Our target is a carboxymuconolactone decarboxylase family protein from Corynebacterium urogenitale, possibly just one domain of it. The site is a helical surface where leucines and aromatic side chains lie among several arginines.

Here is the target: MAFMCDSLPLDEVTPGAYRALLDLLRVSRSTSRRAQLPADIRELVCVRASQLNGCNVCLDVHIPLAVRAGVAREKLAALEKRRDPPANGAVQWTEAEVAALDLAERLTLTADPRWGNKTELAQAVARAAEVFSREQIAALEWTVVTINSFNRVSILGDL

And here is the starting binder, a minibinder of 66 residues: ESERERIIEFFRRNPERARRIAEEDPEAAELIREFTEGGGATPYALLVALLDSDDVDDDFFDELLR

A model of the two together, with the target as the first chain:
């Protein structure tokens, strides 16, 4: 029953499929720019999804990019405990950050009963619509799809 | 041919594009060097950094991802 499989680097094994995923990344970034989705929001979402999926490779990529985009280091340090913060370290999150993070968490943990059902997802979208345009919400959803895809590819390639 | 090998060859054939990026975005230039010299940078990490740069245009990505 022993298998000899240390890692499966998909950019080497299936280069055409991997290139298609890189092109999705390009299109997702273009979609964000056209929608004027703030870069700090985009990168915050990438960091959060990467935390939830346990992708250290993607965290090593996106934490520096989040800092470059203007995310306060204190917010990055507090992000994993945002919903249950320590008493002495409360970080104040903007309405836009809360809406984007809530949506990203629910779209990442789709089968986790703690993150609800379609009704709760619809409520998260409605709350996001108070702060973001329809185009910005679509750009957020594509960002979440894209980072989740690269989380999975990166984890498999880093065994 | 892996995506890493293809991208390395792209920069070898287009040194002026690499030089233009280096003049305008030192962080991207460092990632290109690490990537080309077999460092830890992945095709994903490289592309994300280049897409984040205001100084790299769409014609570059059209050629790179073709």
């Amino acid at each position: 029953m022993a298998f000899m499989c240390d890692s499966l680097p998909l950019d080497e094994v299936t280069p055409g499929a991997y290139r298609a995923l890189l092109d999705l990344l390009r299109v997702s970034r273009s979609t964000s720019r056209r929608a004027q989705l703030p870069a700090d929001i985009r990168e915050l979402v990438c960091v959060r999804a990467s935390q939830l999926n346990g992708c250290n490779v993607c965290l090593d990529v996106h934490i520096p990019l989040a800092v470059r985009a203007g995310v306060a280091r204190e917010k990055l340090a507090a992000l994993e405990k945002r919903r249950d913060p320590p008493a002495n370290g409360a970080v104040q999150w903007t309405e836009a950050e809360v809406a984007a993070l809530d949506l990203a968490e629910r779209l990442t943990l789709t089968a986790d009963p703690r993150w609800g059902n379609k009704t709760e997802l619809a409520q998260a979208v409605a709350r996001a619509a108070e702060v973001f345009s329809r185009e910005q919400i679509a750009a957020l959803e594509w960002t979440v799809v894209t980072i989740n895809s690269f989380n999975r590819v990166s984890i498999l390639g880093d065994l | 041919e892996s995506e890493r090998e293809r991208i390395i060859e792209f920069f070898r054939r287009n040194p002026e594009r690499a030089r233009r990026i280096a003049e305008e975005d030192p962080e991207a230039a460092e990632l290109i060097r690490e990537f080309t010299e077999g460092g830890g940078a992945t095709p994903y990490a490289l592309l994300v950094a280049l897409l984040d740069s205001d100084d790299v245009d769409d014609d570059f990505f059209d050629e790179l991802l073709r």

All structures and outcomes here are computed, not measured, with each effect resting on a model's score for the interface.

At the start, the binder's fourth helix lies against target Y18, L22, L25, H62, L65 and F150. Its first helix meets target R19, its third R68 and its fifth R26. Each design is made from the best so far, the incumbent, and compared with it. Edits always name binder residues.

We begin with R17->E, which is predicted to be tolerated, ranking about level with the start. Neither side chain at this second-helix position keeps a steady contact with the target, which probably explains why reversing the charge matters so little. The start remains the incumbent.

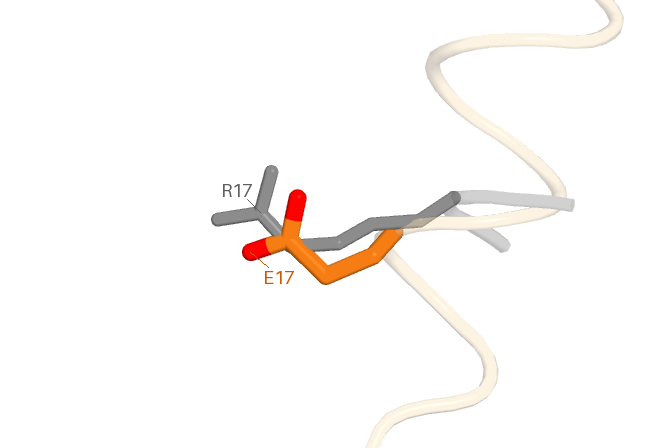
The R17->E edit has no target residue near enough to draw; in the close-ups, old side chains are gray, new ones orange and target residues blue. Dashes in these pictures mark polar contacts in a single prediction; the text counts only contacts that most of the models share.

Next comes R6->K, and it ranks worse. In the first helix, the arginine lies against target R19 despite their like charges. Lysine keeps the positive charge nearby but loses the packing, so it may pay for the repulsion with less in return. Contacts with target D11 and E12 also disappear.

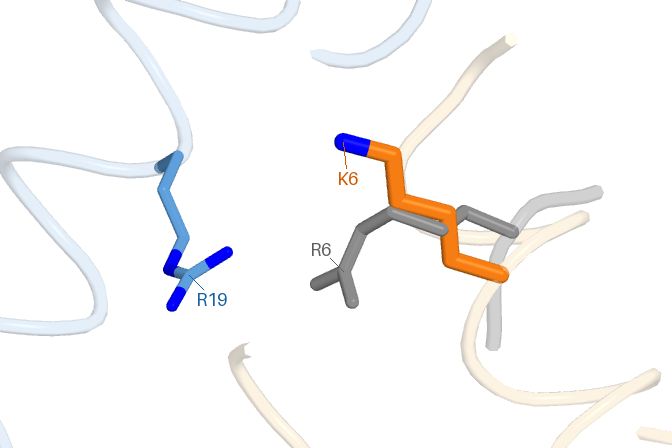
The R6->K edit with target R19.

Combining R6->Q, E27->I and V48->A gives a design that is superior by the score. Glutamine removes the like charge beside target R19 and only grazes that residue. In the third helix, isoleucine trades a salt bridge with target R68 for packing against P64, L65 and R68. In the fourth, alanine gives up valine's contacts with target L25 and L65, while its backbone hydrogen-bonds to R29.

Less repulsion and a new nonpolar patch are plausible reasons, but we cannot divide the credit. All three edits carry forward in the new incumbent.

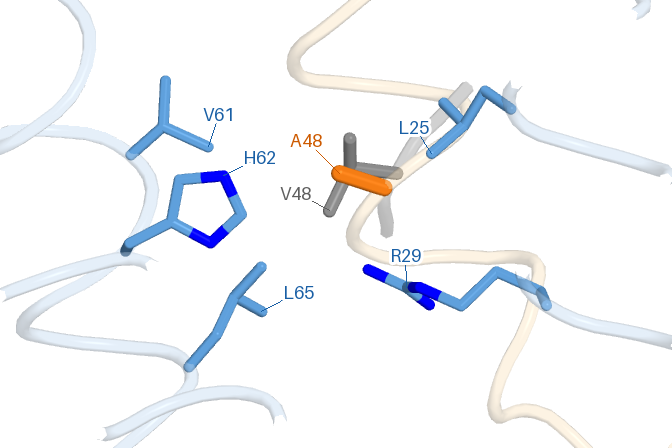
The V48->A edit among target L25, R29, V61, H62 and L65.

With L51->D, F61->Q and L65->W, predicted binding is far weaker. The aspartate, in the fourth helix, forms salt bridges with target R29 and R33 but loses leucine's packing on L25 and R26, and neighboring binder D52 loses its bridge to R29. Glutamine hydrogen-bonds to target D23 and the L22 backbone, and tryptophan, in the binder's tail, rests on R19 and L22. The added polar contacts may be poor compensation for lost hydrophobic surface.

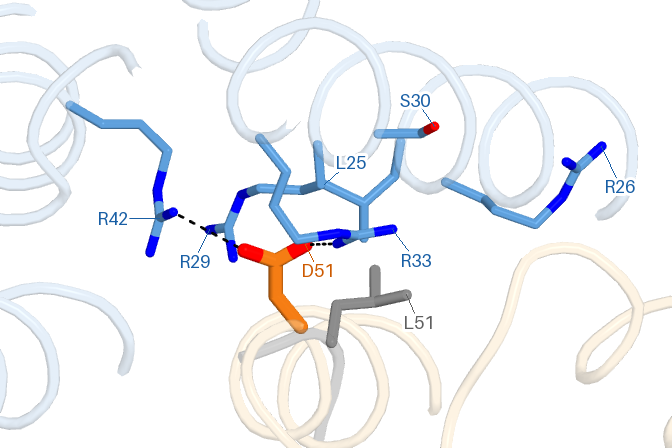
The L51->D edit with target L25, R26, R29 and R33.

The set A49->V, D58->G and L65->T ranks far worse. Valine adds a contact with target L65, and threonine a hydrogen bond to R26. Glycine, however, removes the fifth helix's salt bridge from position 58 to target R26, and may loosen that helix. Binder E3 also comes away from target P15 and Y18. Any of these could contribute.

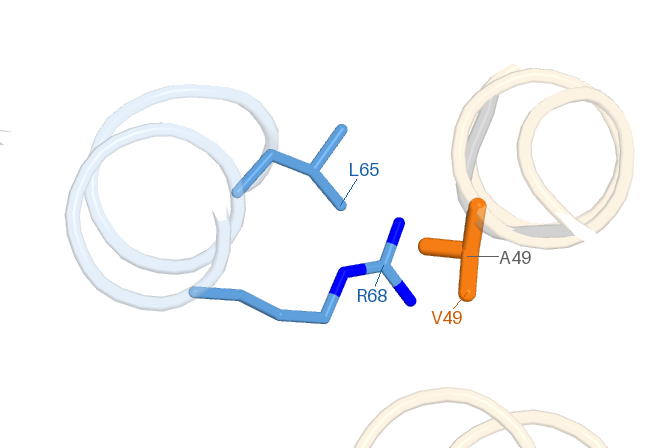
The A49->V edit beside target L65 and R68.

Now take P43->I, A49->E and D62->K, together predicted to be severely damaging. Isoleucine touches target Y18 and L22, as proline does, and glutamate gains a salt bridge to R68. Lysine loses aspartate's bridge to target R26 and finds no steady partner. A charge reversal beside an arginine is a reasonable suspect, though it is not tested alone.

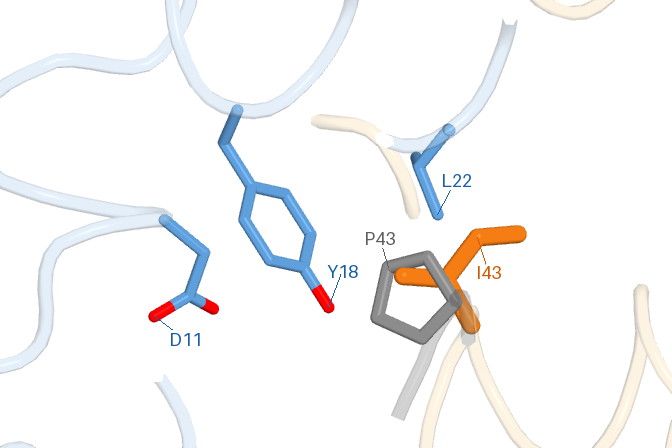
The P43->I edit with target D11, Y18 and L22.

For Y44->L, A45->Y and D58->W, the result is far inferior by the score. The model cannot place this binder confidently, so we have only the old contacts to go on. Binder Y44 nestles among target L25, V61, H62 and F150, A45 touches V61, and D58 pairs with R26. The edits remove a well-connected ring, add bulk beside it and discard a favorable charge, any of which might upset the fit.

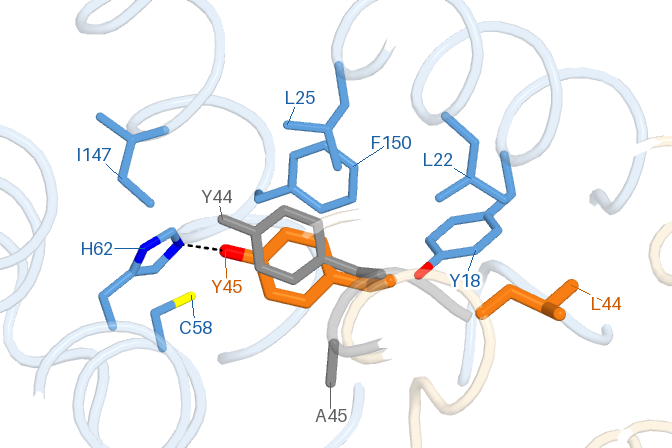
The A45->Y and Y44->L edits near target Y18, L22, L25, H62 and F150.

Predicted binding is much weaker with E3->D, D25->Y and L65->Y. In the first helix, aspartate forms a salt bridge to target R19 but lacks glutamate's packing along P15, Y18, R19 and L22. The loop tyrosine at 25 replaces a salt bridge to target R68 with packing, and binder I27 loses touch with target L65 and R68. The other tyrosine leans on target R19. Disturbance around R68 may be part of the cost.

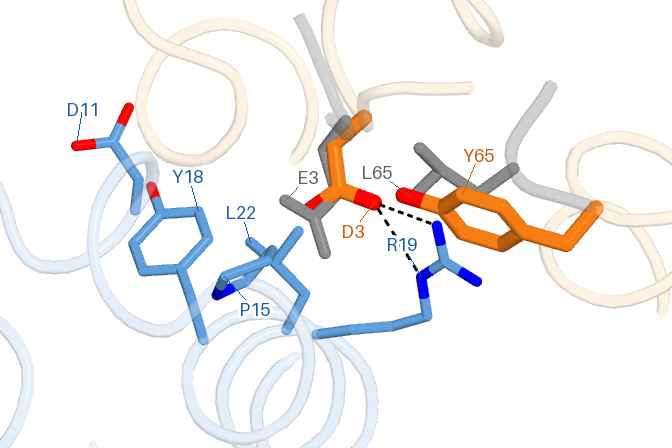
The E3->D and L65->Y edits with target P15, Y18, R19 and L22.

On its own, Y44->P ranks far worse, and no reliable placement of the binder emerges. Proline cannot reproduce tyrosine's reach to target L25, V61, H62 and F150, or its hydrogen bond to H62. It also constrains the backbone and would follow another proline. This position matters to the prediction, although lost contacts and a distorted helix could both be involved.

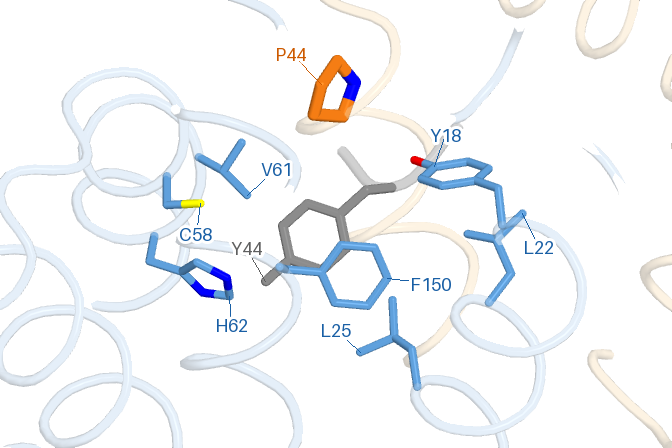
The Y44->P edit near target L25, V61, H62 and F150.

A little further along that helix, L47->V is predicted to be tolerated, with essentially no change in rank. Leucine touches target L22, and valine touches both L22 and L25. A smaller hydrophobic side chain seems adequate against these leucines, but with no gain, the incumbent stays.

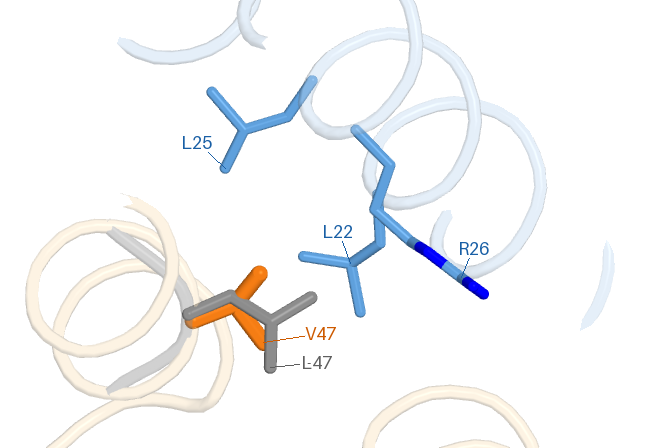
The L47->V edit with target L22, L25 and R26.

The combination E3->R, L47->N and A49->L is predicted to be heavily damaging. The binder's position becomes too uncertain to read new contacts. Judging from the old ones, arginine would bring positive charge toward target R19, asparagine would put a polar group against L22, and leucine would add bulk near R68. We cannot say which matters most.

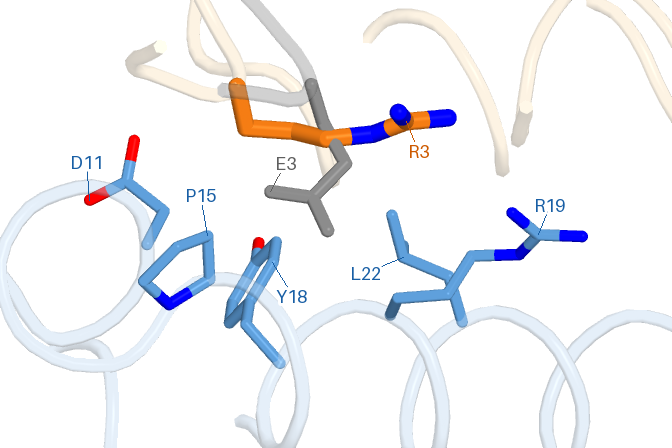
The E3->R edit near target D11, P15, Y18, R19 and L22.

In the fifth helix, F61->M leaves predicted binding about the same. Methionine lies against target R26 just as phenylalanine does. An arginine offers a stretch of hydrocarbon as well as a charge, and covering it apparently needs no aromatic ring. The incumbent keeps its phenylalanine.

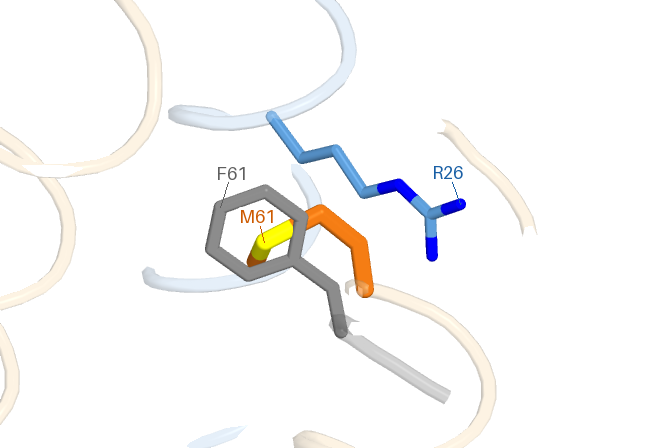
The F61->M edit against target R26.

At the same position, F61->W is inferior by the score. Tryptophan also rests on target R26, and nothing changes elsewhere, so the contacts do not explain the drop. Perhaps the larger ring is harder to accommodate than either phenylalanine or methionine.

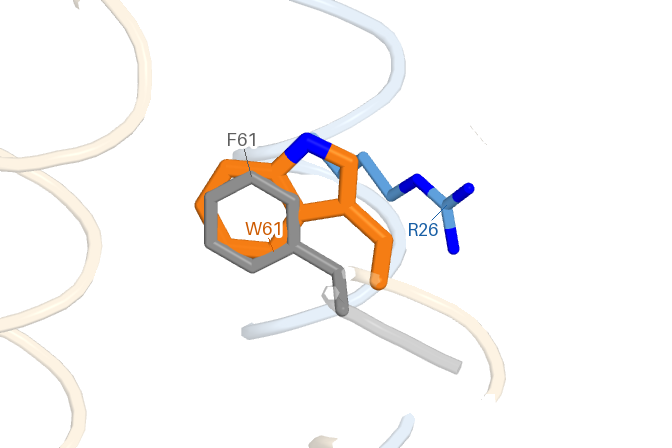
The F61->W edit against target R26.

Bring together E3->I, A49->W and D52->Y, and the design ranks worse. Isoleucine lies along target D11, P15, Y18 and R19. Tryptophan takes over target P64, L65 and R68, the very patch that binder I27 now loses. Tyrosine packs broadly, from target L25 to L65, but sacrifices aspartate's salt bridges to R29, R42 and R68. The new bulk may simply displace useful contacts while leaving those arginines less well paired.

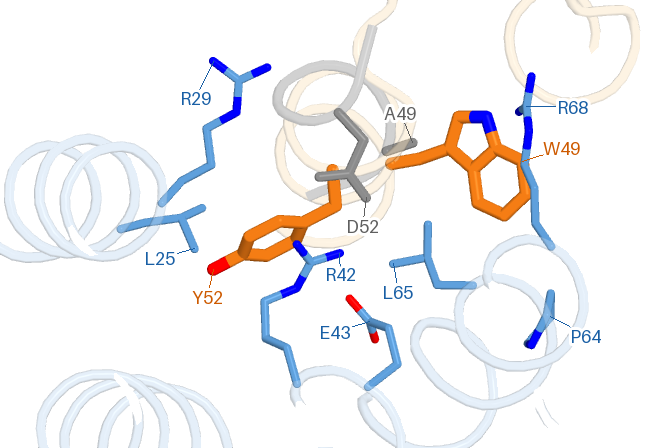
The D52->Y and A49->W edits with target L25, R29, R42, P64, L65 and R68.

The edits Y44->F, A45->I and L65->F make predicted binding far weaker. Phenylalanine at 44 still meets target L25, H62 and F150, but loses the V61 contact and, having no hydroxyl, the hydrogen bond to H62. Isoleucine keeps alanine's contact with target V61. Phenylalanine at 65 settles on target R19 and L22, while binder D62 loses its bridge to R26. The hydroxyl may matter, but this design does not isolate it.

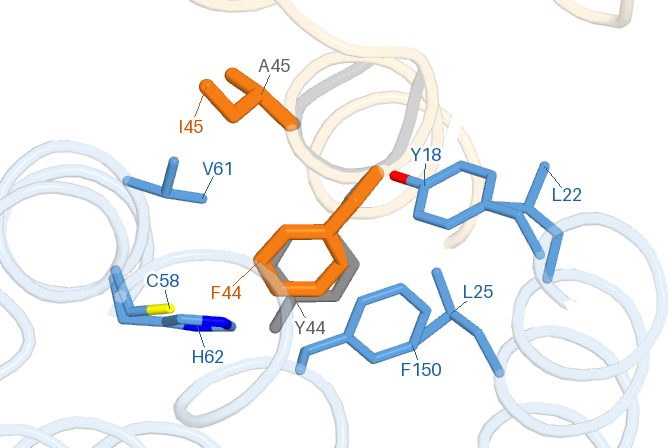
The Y44->F and A45->I edits with target L25, V61, H62 and F150.

Consider P43->T, L47->K and D62->E, which rank far below the incumbent. Threonine retains proline's contact with target L22 but loses Y18. Lysine takes leucine's place against target L22, and glutamate preserves the salt bridge to R26. Since that bridge survives, suspicion falls more on the polar and charged groups introduced over a hydrophobic patch.

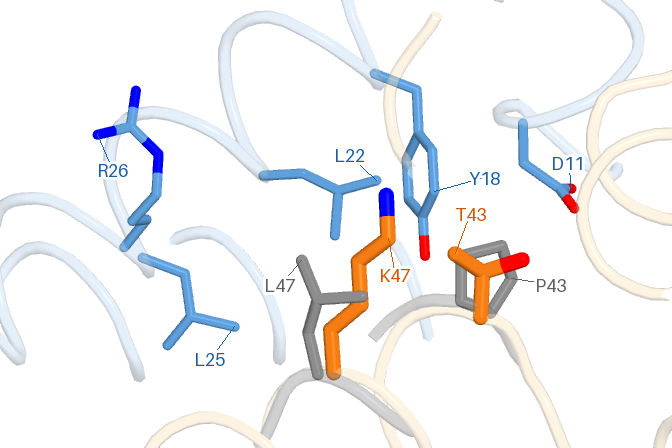
The L47->K and P43->T edits with target Y18, L22, L25 and R26.

The single edit L65->R is predicted to be damaging. In the incumbent, this tail residue hydrogen-bonds to target R19 through its backbone. Arginine loses that bond and gains a salt bridge to target D23, but also sits close to the like charge of R26. Repulsion could contribute here, although it cannot explain the poor designs carrying neutral replacements, all of which have other edits too.

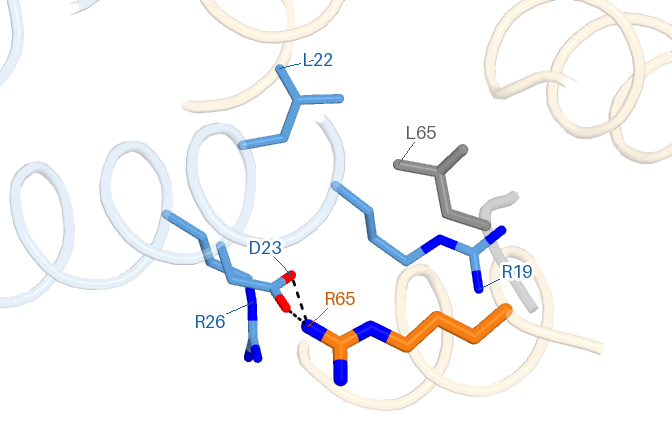
The L65->R edit with target R19, L22, D23 and R26.

With E3->A, predicted binding is stronger. Glutamate lies across target P15, Y18, R19 and L22 and hydrogen-bonds to the R19 backbone. Of these partners, alanine keeps only Y18. Yet the binder backbone at positions 3 and 4 now hydrogen-bonds to target D11, and binder S2 packs against that same residue. A small side chain may let the start of the helix settle against D11, whose negative charge suits exposed backbone amides. This design becomes the incumbent.

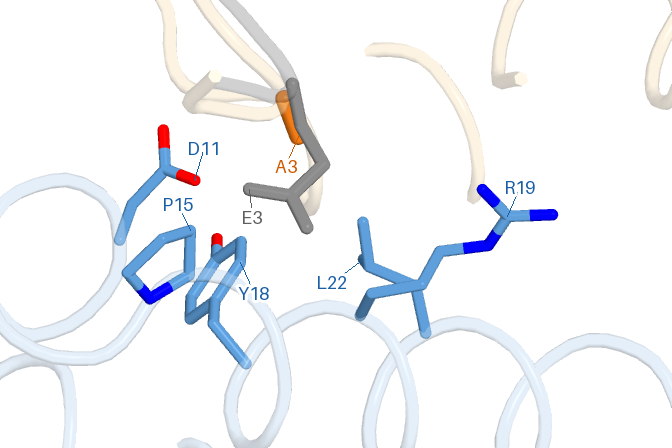
The E3->A edit with target D11, P15, Y18, R19 and L22.

That is also the best design overall. It carries E3->A, R6->Q, E27->I and V48->A, ranks far better than the start, and has a confidently predicted interface.

Its sequence is: ESAREQIIEFFRRNPERARRIAEEDPIAAELIREFTEGGGATPYALLAALLDSDDVDDDFFDELLR

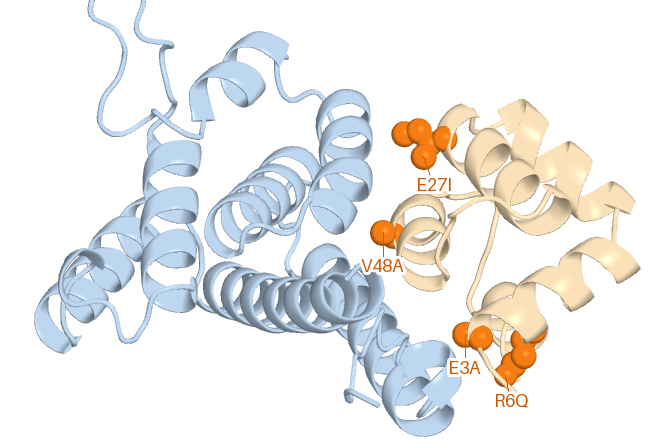
The whole final complex, with the target pale blue, the binder pale orange and side chains that differ from the start as orange spheres.

So what does this target want? At the center, the predictions favor a fourth helix with tyrosine at 44, packed among target L25, V61, H62 and F150 and hydrogen-bonded to H62. Binder P43, L47 and L51 supply nonpolar cover for target Y18, L22 and L25, with valine serving equally at 47. Alanines at 45, 48 and 49 complete the favored helix. Designs that enlarge 45 or 49 rank worse, though always with other edits present.

Around that center, the predictions favor keeping aspartates at binder 25, 52, 58 and 62, facing target R26, R29, R42 and R68. They favor phenylalanine or methionine at 61 against target R26, and leucine at 65 near R19. Alanine at 3 is advantageous by itself, while neutral glutamine at 6 and hydrophobic isoleucine at 27 are supported only as a group with alanine at 48.

Single edits argue against proline at binder 44, tryptophan at 61, lysine at 6 and arginine at 65. More tentatively, the combined edits warn against polar groups over the target's leucines and against giving up the acidic partners of its arginines.